# Antibody substitutions against a Rathayibacter anti-sigma factor antagonist

Target, the anti-sigma factor antagonist from Rathayibacter: MELSTEKIEPDIVVVRPVGRLDLSTAPEFEAVVLRAVTDGDLRIVIDLAGIEFLDSSGLGVLVACLKEARRAGGDLRVAAPAEQPAMVLELSNLDRLLGTAENVEDAYRV

Starting antibody Fv, numbered sequentially along each chain: VH: QVQLVQSGAEVKKPGASVKVSCKAFGYTFTDHKIHWVRQAPGQGLEWVGWISPKRDKTNYAQKFQGRVTMTRDTSISTAYMELSRLRSDDTAVYYCARLSATTTAFDIWGQGTMVTVSS VL: DIQMTQSPSSVSASVGDRVTIACRASESILFVLNWYQQRPGKAPQLLIYAADKLESGVPSRFSGSGSGTDFTLTINSLQPEDFATYYCQQELLIIATFGGGTKLEIK

This is the structural model for those sequences.
Amino acid sequence: MELSTEKIEPDIVVVRPVGRLDLSTAPEFEAVVLRAVTDGDLRIVIDLAGIEFLDSSGLGVLVACLKEARRAGGDLRVAAPAEQPAMVLELSNLDRLLGTAENVEDAYRV
Amino acid sequence: QVQLVQSGAEVKKPGASVKVSCKAFGYTFTDHKIHWVRQAPGQGLEWVGWISPKRDKTNYAQKFQGRVTMTRDTSISTAYMELSRLRSDDTAVYYCARLSATTTAFDIWGQGTMVTVSS
Amino acid sequence: DIQMTQSPSSVSASVGDRVTIACRASESILFVLNWYQQRPGKAPQLLIYAADKLESGVPSRFSGSGSGTDFTLTINSLQPEDFATYYCQQELLIIATFGGGTKLEIK
């Protein structure tokens, strides 16, 4: 899976996965996010605009990353989900836990 | 008066099927998932699965996969749970419960439907 | 799957007592933990959601606490109507799991 990161504020990092977030890609995705947490990026945003498929394994890794970010004193939110990931987040009720901002810039706004 | 009203008690023989209905009143049926939870006599609560009436999507506990089917009819605001190949240990009260859109907890429960499986 | 362990399985107490019921998850469920009360012959009723938030209409003598794996329901100054069975429940990810229940009996 293609992955990129971008710091948009001193302590906000955007992670941009592309393709599928499922059992086969979850370990690589998790490693990138946890590296950001370890580097002291307290507020993580996952940009879901490039994700066309999200399943239960992908949901599991998003929650696992959220747990680690909060353990470090930070947080993790999602932004810009396409139709299929938005449906899966809604069905799992994770849209309330992770947020679902329309764009990455608004993920941490009040 | 938001409520869920379930169909009446059923007595079945092993190997049969049962279909329990759950009719919603006083709220927009498609805005909330419906969960099914059962309770064997003297036992705790056991989750069976859920249906999203809006999307017609389901998820079942592994224990019931292949034996349970959840459906809905949005024109009459009714959810259904069908359990096939019944065994004596399926004897339980079956509840439907609404998932709250704001609290993500089961805020409204049906009255329960007793299903008895005996030879 | 996440296992929910509830303790004790039963407790005897008197009107006016303070009772604490514990619930443990096999892995972190953050704060996504609900508590239900079930009176004999009745459907369960929601008491507490999101670990520590009271459902509308629930008396203030009920309180919840905890996060991660360890959660507590506390009932201060028990009333006659509080003698019931209490269940914790998690709904993190697409699966719901209940604890085994705690029966609160009059002493």

All structures and outcomes here are computed predictions that have not been tested experimentally.

## The heavy chain at target Leu91

Does H:Lys33Val leave predicted affinity intact? The lysine, in CDR-H1, hydrogen bonds to the backbone of target Leu91. (H: and L: mark the antibody's heavy and light chains; unprefixed residues belong to the target.)

Result: No, predicted affinity drops, and the starting design remains the parent sequence, the best so far. The mutant cannot be placed reliably on the target. A likely cause is that valine's side chain cannot donate a hydrogen bond.

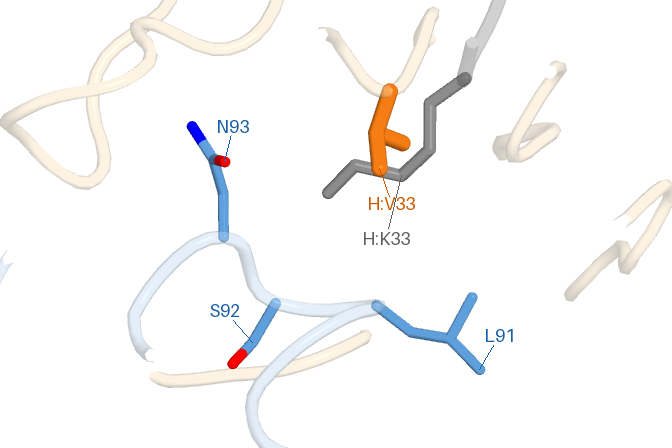
H:Lys33Val, with the old side chain gray, the new one orange, and target Leu91, Ser92 and Asn93 blue. Each close-up shows one of several predicted models, with close polar atoms joined by dashes; a bond that most other predictions lack is treated as absent in the text.

Is H:Lys33Phe, replacing the same hydrogen bond donor, a good or bad idea for binding?

Result: Bad idea; predicted binding drops, and the parent sequence stays. The binding geometry is again uncertain. Both a small and a large hydrophobic residue fall short, suggesting that lysine's polar tip matters.

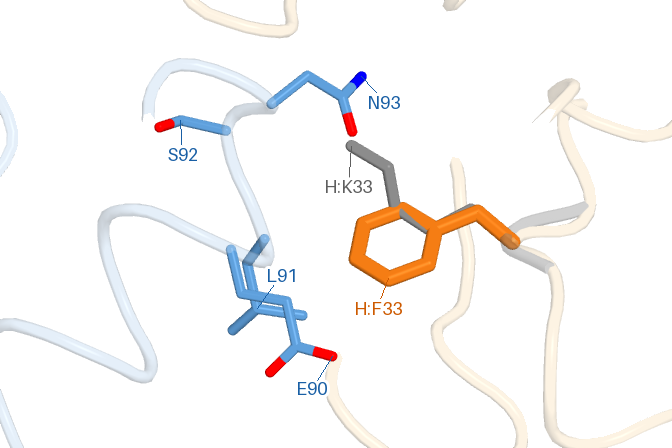
H:Lys33Phe overlaid on the parent's pose, near Glu90, Leu91, Ser92 and Asn93.

## CDR-L1 and the heavy-chain loops

Does L:Phe31His make a better, worse or equivalent binder? This CDR-L1 phenylalanine rests against Arg70 and Leu97.

Result: A worse predicted binder, so it is set aside. No dependable arrangement emerges. Histidine may weaken the hydrophobic packing without offering a negative charge to Arg70.

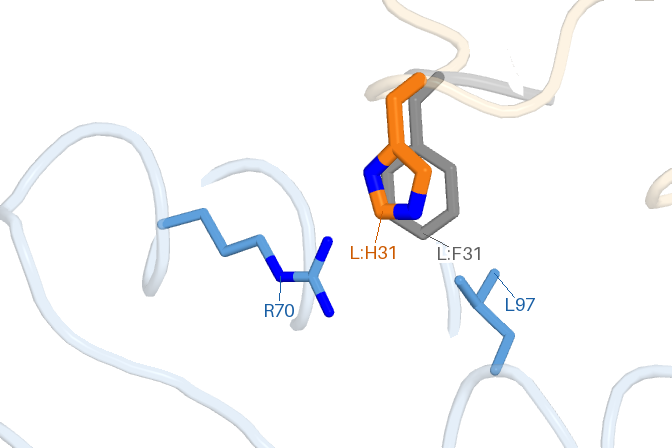
L:Phe31His overlaid on the parent's pose, beside Arg70 and Leu97.

What happens to binding with H:Arg55Pro and L:Phe31Tyr together? The CDR-H2 arginine lies against Met87 and Leu91 and forms a salt bridge with Glu90, while the phenylalanine touches Arg70 and Leu97.

Result: Binding is predicted to deteriorate, and neither substitution is kept. The new contacts are uncertain. Proline cannot form the salt bridge and may distort the loop, but tyrosine could also contribute to the loss.

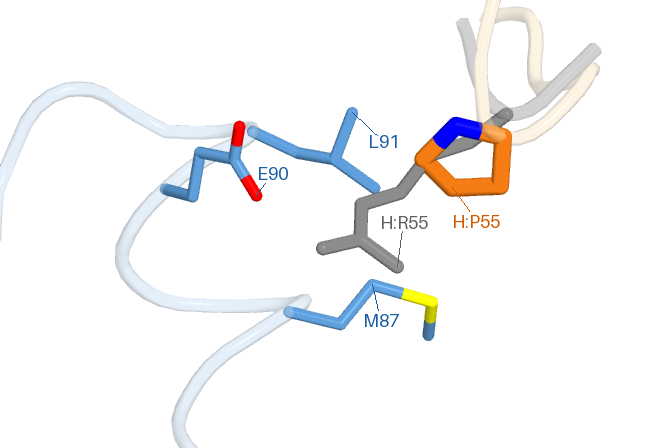
H:Arg55Pro overlaid on the parent's pose, with Met87, Glu90 and Leu91.

Does the mutant carrying H:Thr104Tyr and L:Phe31Ala bind more or less avidly than the parent sequence? The CDR-H3 threonine contacts Arg96, and the phenylalanine meets Arg70 and Leu97.

Result: Less avidly, by prediction, so both are dropped. The modelled complex is unreliable. Tyrosine might crowd Arg96, or alanine might leave a gap over Leu97; this pair cannot separate the two.

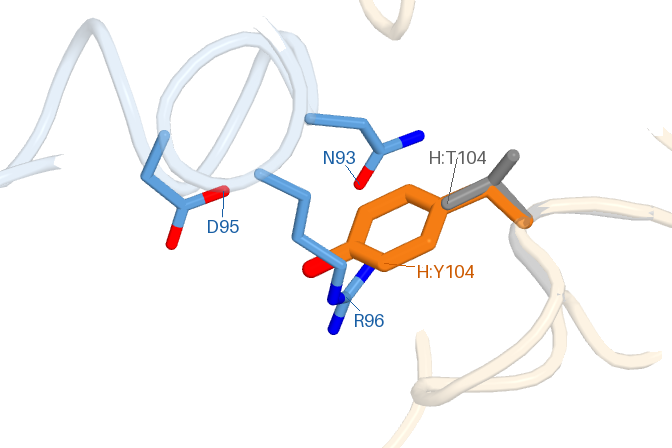
H:Thr104Tyr overlaid on the parent's pose, near Asn93, Asp95 and Arg96.

Do H:Ser52Pro and L:Phe31Gly leave affinity intact? The CDR-H2 serine only grazes Leu91, whereas the phenylalanine leans on Arg70 and Leu97.

Result: No, computed affinity falls, and the parent sequence stands. The mutant has no well-defined placement. Proline restricts a backbone and glycine loosens it, so either loop could lose its shape, in addition to the loss of the ring.

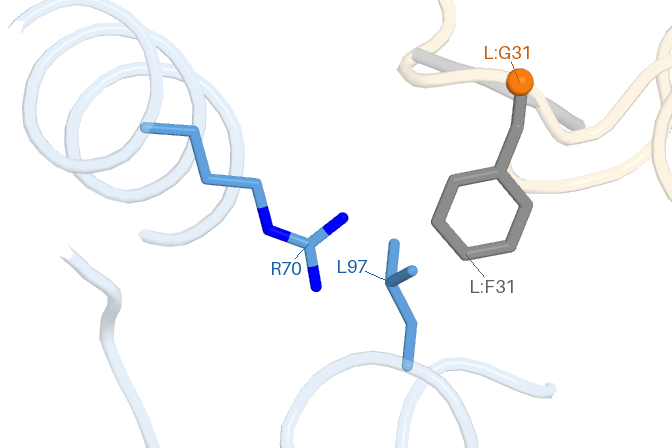
L:Phe31Gly overlaid on the parent's pose, beside Arg70 and Leu97.

## CDR-H2 and CDR-L3 along the target helices

Is combining H:Lys57Tyr with L:Ile94Leu a good or bad idea? The CDR-H2 lysine lies against Leu91, and the CDR-L3 isoleucine against Ser92.

Result: Bad idea; predicted binding weakens, and the pair is discarded. There are no trustworthy contacts to explain why. Either change of shape could disturb the fit around these adjacent target residues.

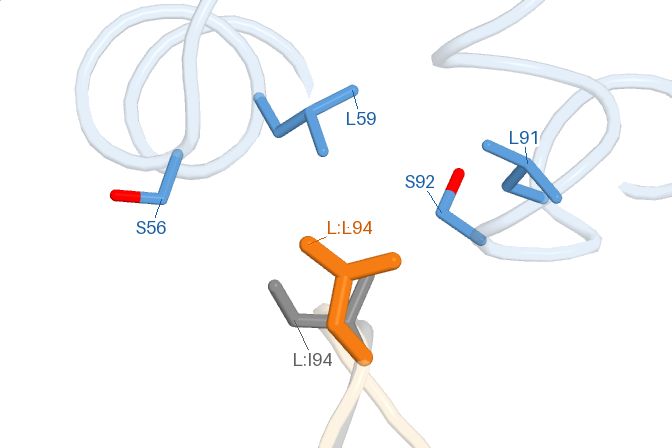
L:Ile94Leu with Ser56, Leu59, Leu91 and Ser92.

How does H:Arg55Tyr rate: better, worse or equivalent? The arginine touches Met87 and Leu91 and pairs its charge with Glu90.

Result: A far better predicted binder, which becomes the parent sequence. Tyrosine packs against Met87, Glu90 and Leu91, and a hydrogen bond to Glu90 replaces the salt bridge. Its rigid ring probably covers this partly hydrophobic helix face better than a flexible arginine, while still giving the glutamate a polar partner.

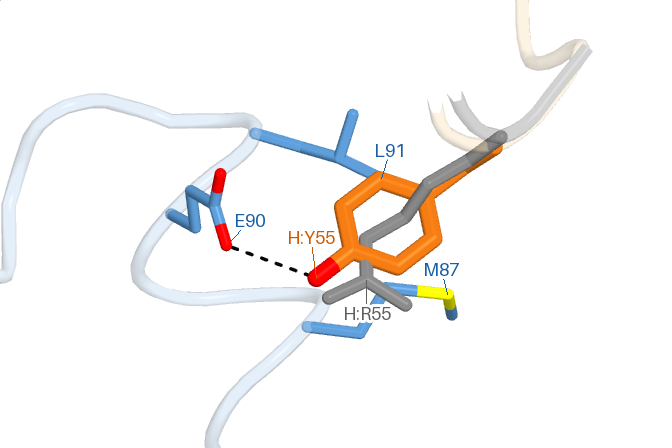
H:Arg55Tyr with Met87, Glu90 and Leu91.

What happens to binding when L:Ile94Gly removes the side chain resting on Ser92?

Result: Predicted binding stays about level, and the parent sequence is retained. Glycine hardly reaches Ser92. Elsewhere, H:Lys33 gains a hydrogen bond to Asn93 and L:Leu93 meets target Leu94, while L:Leu30 leaves Leu97. The isoleucine may contribute little, or these shifts may compensate for it.

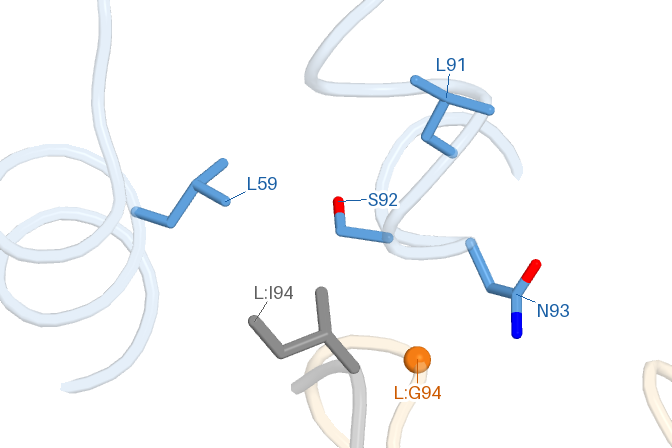
L:Ile94Gly with Leu59, Leu91, Ser92 and Asn93.

Does the L:Leu92Tyr mutant bind more or less avidly? This CDR-L3 leucine sits against Val63.

Result: About equally avidly in the prediction, so it is not adopted. Tyrosine keeps the Val63 contact, and the backbones of H:Ser100 and H:Thr103 gain hydrogen bonds to Arg96. However, Lys67 loses its salt bridge with L:Glu27 and its packing with L:Ser28, and L:Leu93 leaves Val63. The gains and losses plausibly cancel.

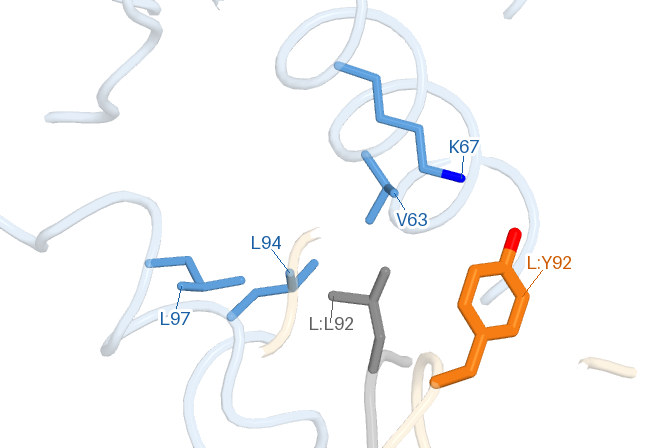
L:Leu92Tyr with Val63, Lys67, Leu94 and Leu97.

Does H:Tyr55Ile preserve affinity? The tyrosine covers Met87, Glu90 and Leu91 and hydrogen bonds to Glu90.

Result: No, predicted affinity drops sharply, and tyrosine stays. The mutant cannot be positioned with confidence. Hydrophobicity alone seems insufficient here, since branched isoleucine lacks tyrosine's reach, flat face and hydroxyl.

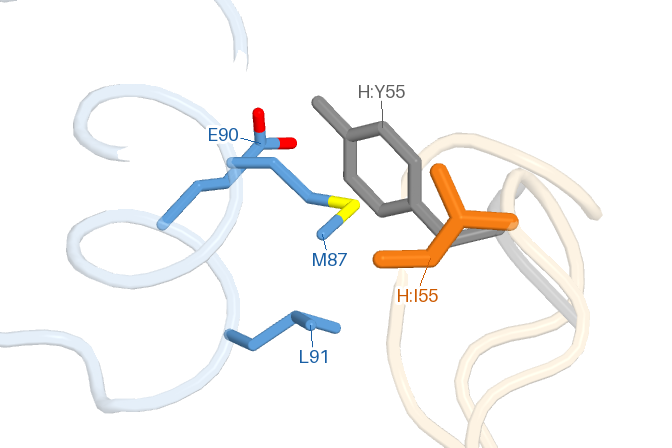
H:Tyr55Ile overlaid on the parent's pose, with Met87, Glu90 and Leu91.

## The light chain near Arg70, Asn93 and Leu97

Are L:Phe31Asp and L:Glu91Gly together a good or bad idea? In the current parent sequence, the phenylalanine touches Leu97, and the CDR-L3 glutamate hydrogen bonds to Asn93.

Result: Good idea; predicted affinity rises, and both enter the parent sequence. Aspartate forms a salt bridge with Arg70, while glycine only brushes Asn93. H:Lys33 gains a hydrogen bond to Asn93, and the backbones of H:Ser100 and H:Thr103 bond to Arg96. Packing is lost between H:Thr104 and Asn93, L:Leu30 and Leu97, and L:Leu93 and Leu59.

Unlike the earlier replacements for L:Phe31, aspartate complements the arginine's charge, which may repay the loss of the ring. Removing the glutamate may also let the heavy chain settle around Asn93. Neither substitution is tested alone, so the credit belongs to the pair.

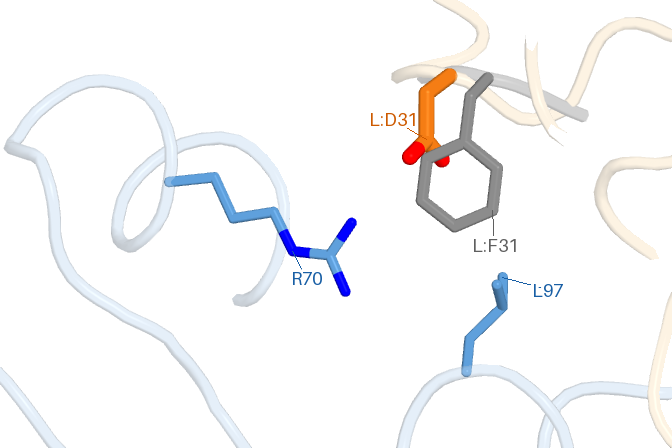
L:Phe31Asp with Arg70 and Leu97.

Is the L:Val32Ile mutant better, worse or equivalent? This CDR-L1 valine nestles against Leu97.

Result: A worse predicted binder, so valine remains. Although larger, isoleucine makes only marginal contact with Leu97, and the backbone bonds from H:Ser100 and H:Thr103 to Arg96 disappear. The extra bulk may shift a snug fit enough to affect the other chain.

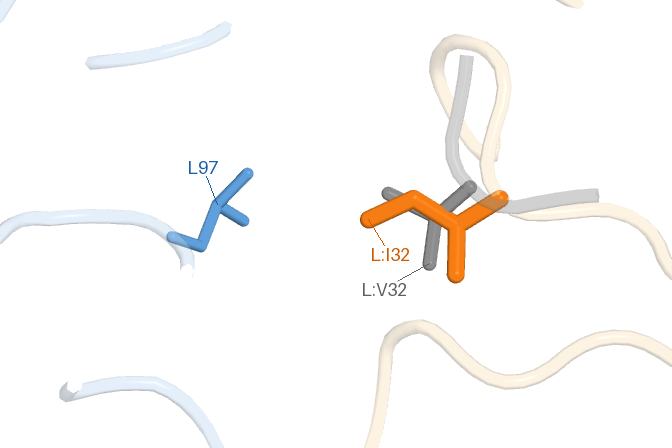
L:Val32Ile beside Leu97.

## The heavy chain from Met87 to Arg96

What happens to binding with H:Ser100Asp? This CDR-H3 serine hydrogen bonds to Arg96 through its backbone.

Result: Binding is expected to stay roughly level, and serine is kept. Aspartate finds no consistent target partner and H:Thr103 loses its bond to Arg96, while L:Leu30 regains Leu97 and L:Leu93 regains Leu59. The recovered packing may offset the lost bonds. Placing an acid near an arginine does not guarantee a salt bridge.

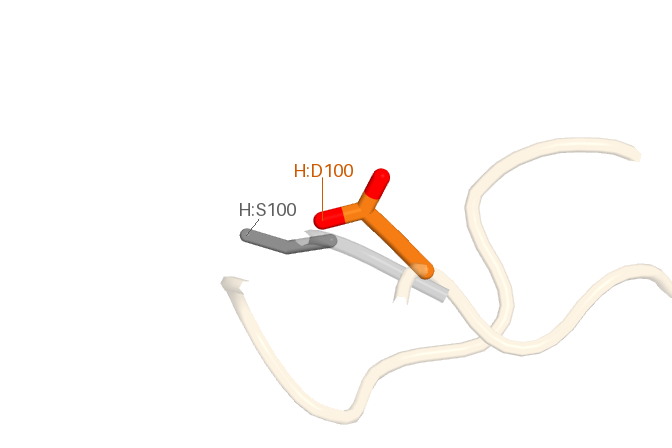
H:Ser100Asp, with no target residue near enough to be drawn.

Does the H:Tyr55Ala mutant bind more or less avidly? The tyrosine spans Met87, Glu90 and Leu91, with a hydrogen bond to Glu90.

Result: Far less avidly, according to the prediction, so the parent sequence is unchanged. No reliable binding geometry remains. Alanine is presumably too short to cover the helix or reach Glu90, which agrees with the isoleucine result.

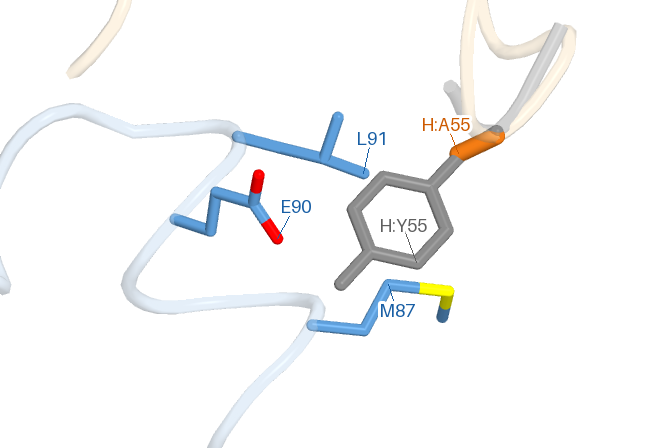
H:Tyr55Ala with Met87, Glu90 and Leu91.

Does H:Leu99Asn leave affinity intact? This CDR-H3 leucine makes only glancing contact with Asn93 and Arg96.

Result: Predicted affinity actually increases, and the substitution is carried forward. The new asparagine hydrogen bonds to Asn93. An amide of roughly leucine's size probably suits this polar loop residue better, adding a partner without adding bulk.

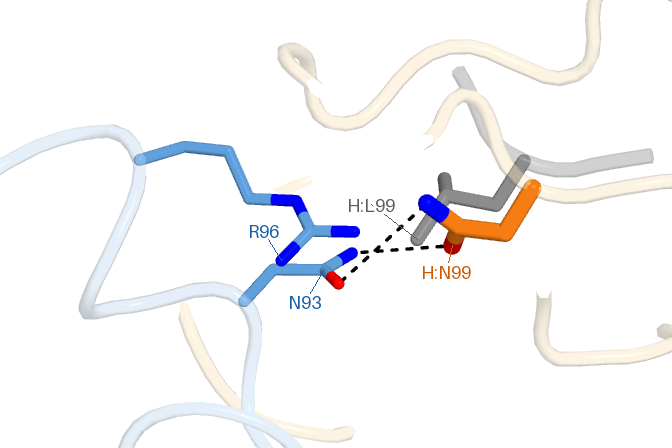
H:Leu99Asn with Asn93 and Arg96.

## The whole interface

The best design carries H:Arg55Tyr, H:Leu99Asn, L:Phe31Asp and L:Glu91Gly. It is predicted to bind far better than the start, with a confidently modelled interface.

Its sequence: VH: QVQLVQSGAEVKKPGASVKVSCKAFGYTFTDHKIHWVRQAPGQGLEWVGWISPKYDKTNYAQKFQGRVTMTRDTSISTAYMELSRLRSDDTAVYYCARNSATTTAFDIWGQGTMVTVSS VL: DIQMTQSPSSVSASVGDRVTIACRASESILDVLNWYQQRPGKAPQLLIYAADKLESGVPSRFSGSGSGTDFTLTINSLQPEDFATYYCQQGLLIIATFGGGTKLEIK

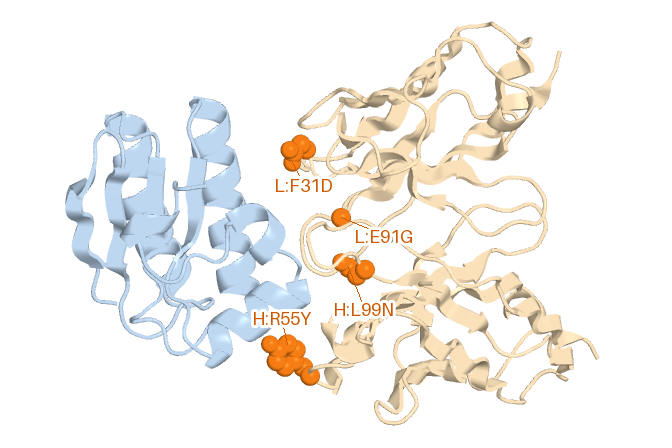
The final complex, with the target pale blue, the antibody pale orange and the side chains that differ from the start as orange spheres.

The predictions most strongly favor tyrosine at H:55, where a ring with a polar tip covers Met87, Glu90 and Leu91. Around it, H:Trp50 and H:Lys57 pack against Leu91, and H:Lys54 pairs with Glu90. They also favor hydrogen bonding side chains near Asn93: asparagine at H:99 and lysine at H:33, which also reaches the Leu91 backbone. Arg96 is held by the backbone of CDR-H3, and an acid at H:100 brings no predicted gain.

On the light chain, the favored design matches target bases with acids. L:Glu27 meets Lys67, and L:Asp31, introduced together with L:Gly91, meets Arg70. Aliphatic side chains cover the hydrophobic surface, with L:Leu30 on Leu66, L:Val32 on Leu97, and L:Leu92 and L:Leu93 on Val63. Tyrosine at L:92 and glycine at L:94 are each tolerated without clear benefit.

The predictions argue against small or branched aliphatic residues at H:55, hydrophobic replacements at H:33, histidine at L:31 and extra bulk at L:32. Prolines in CDR-H2 also deserve caution, although they appear only in double mutants.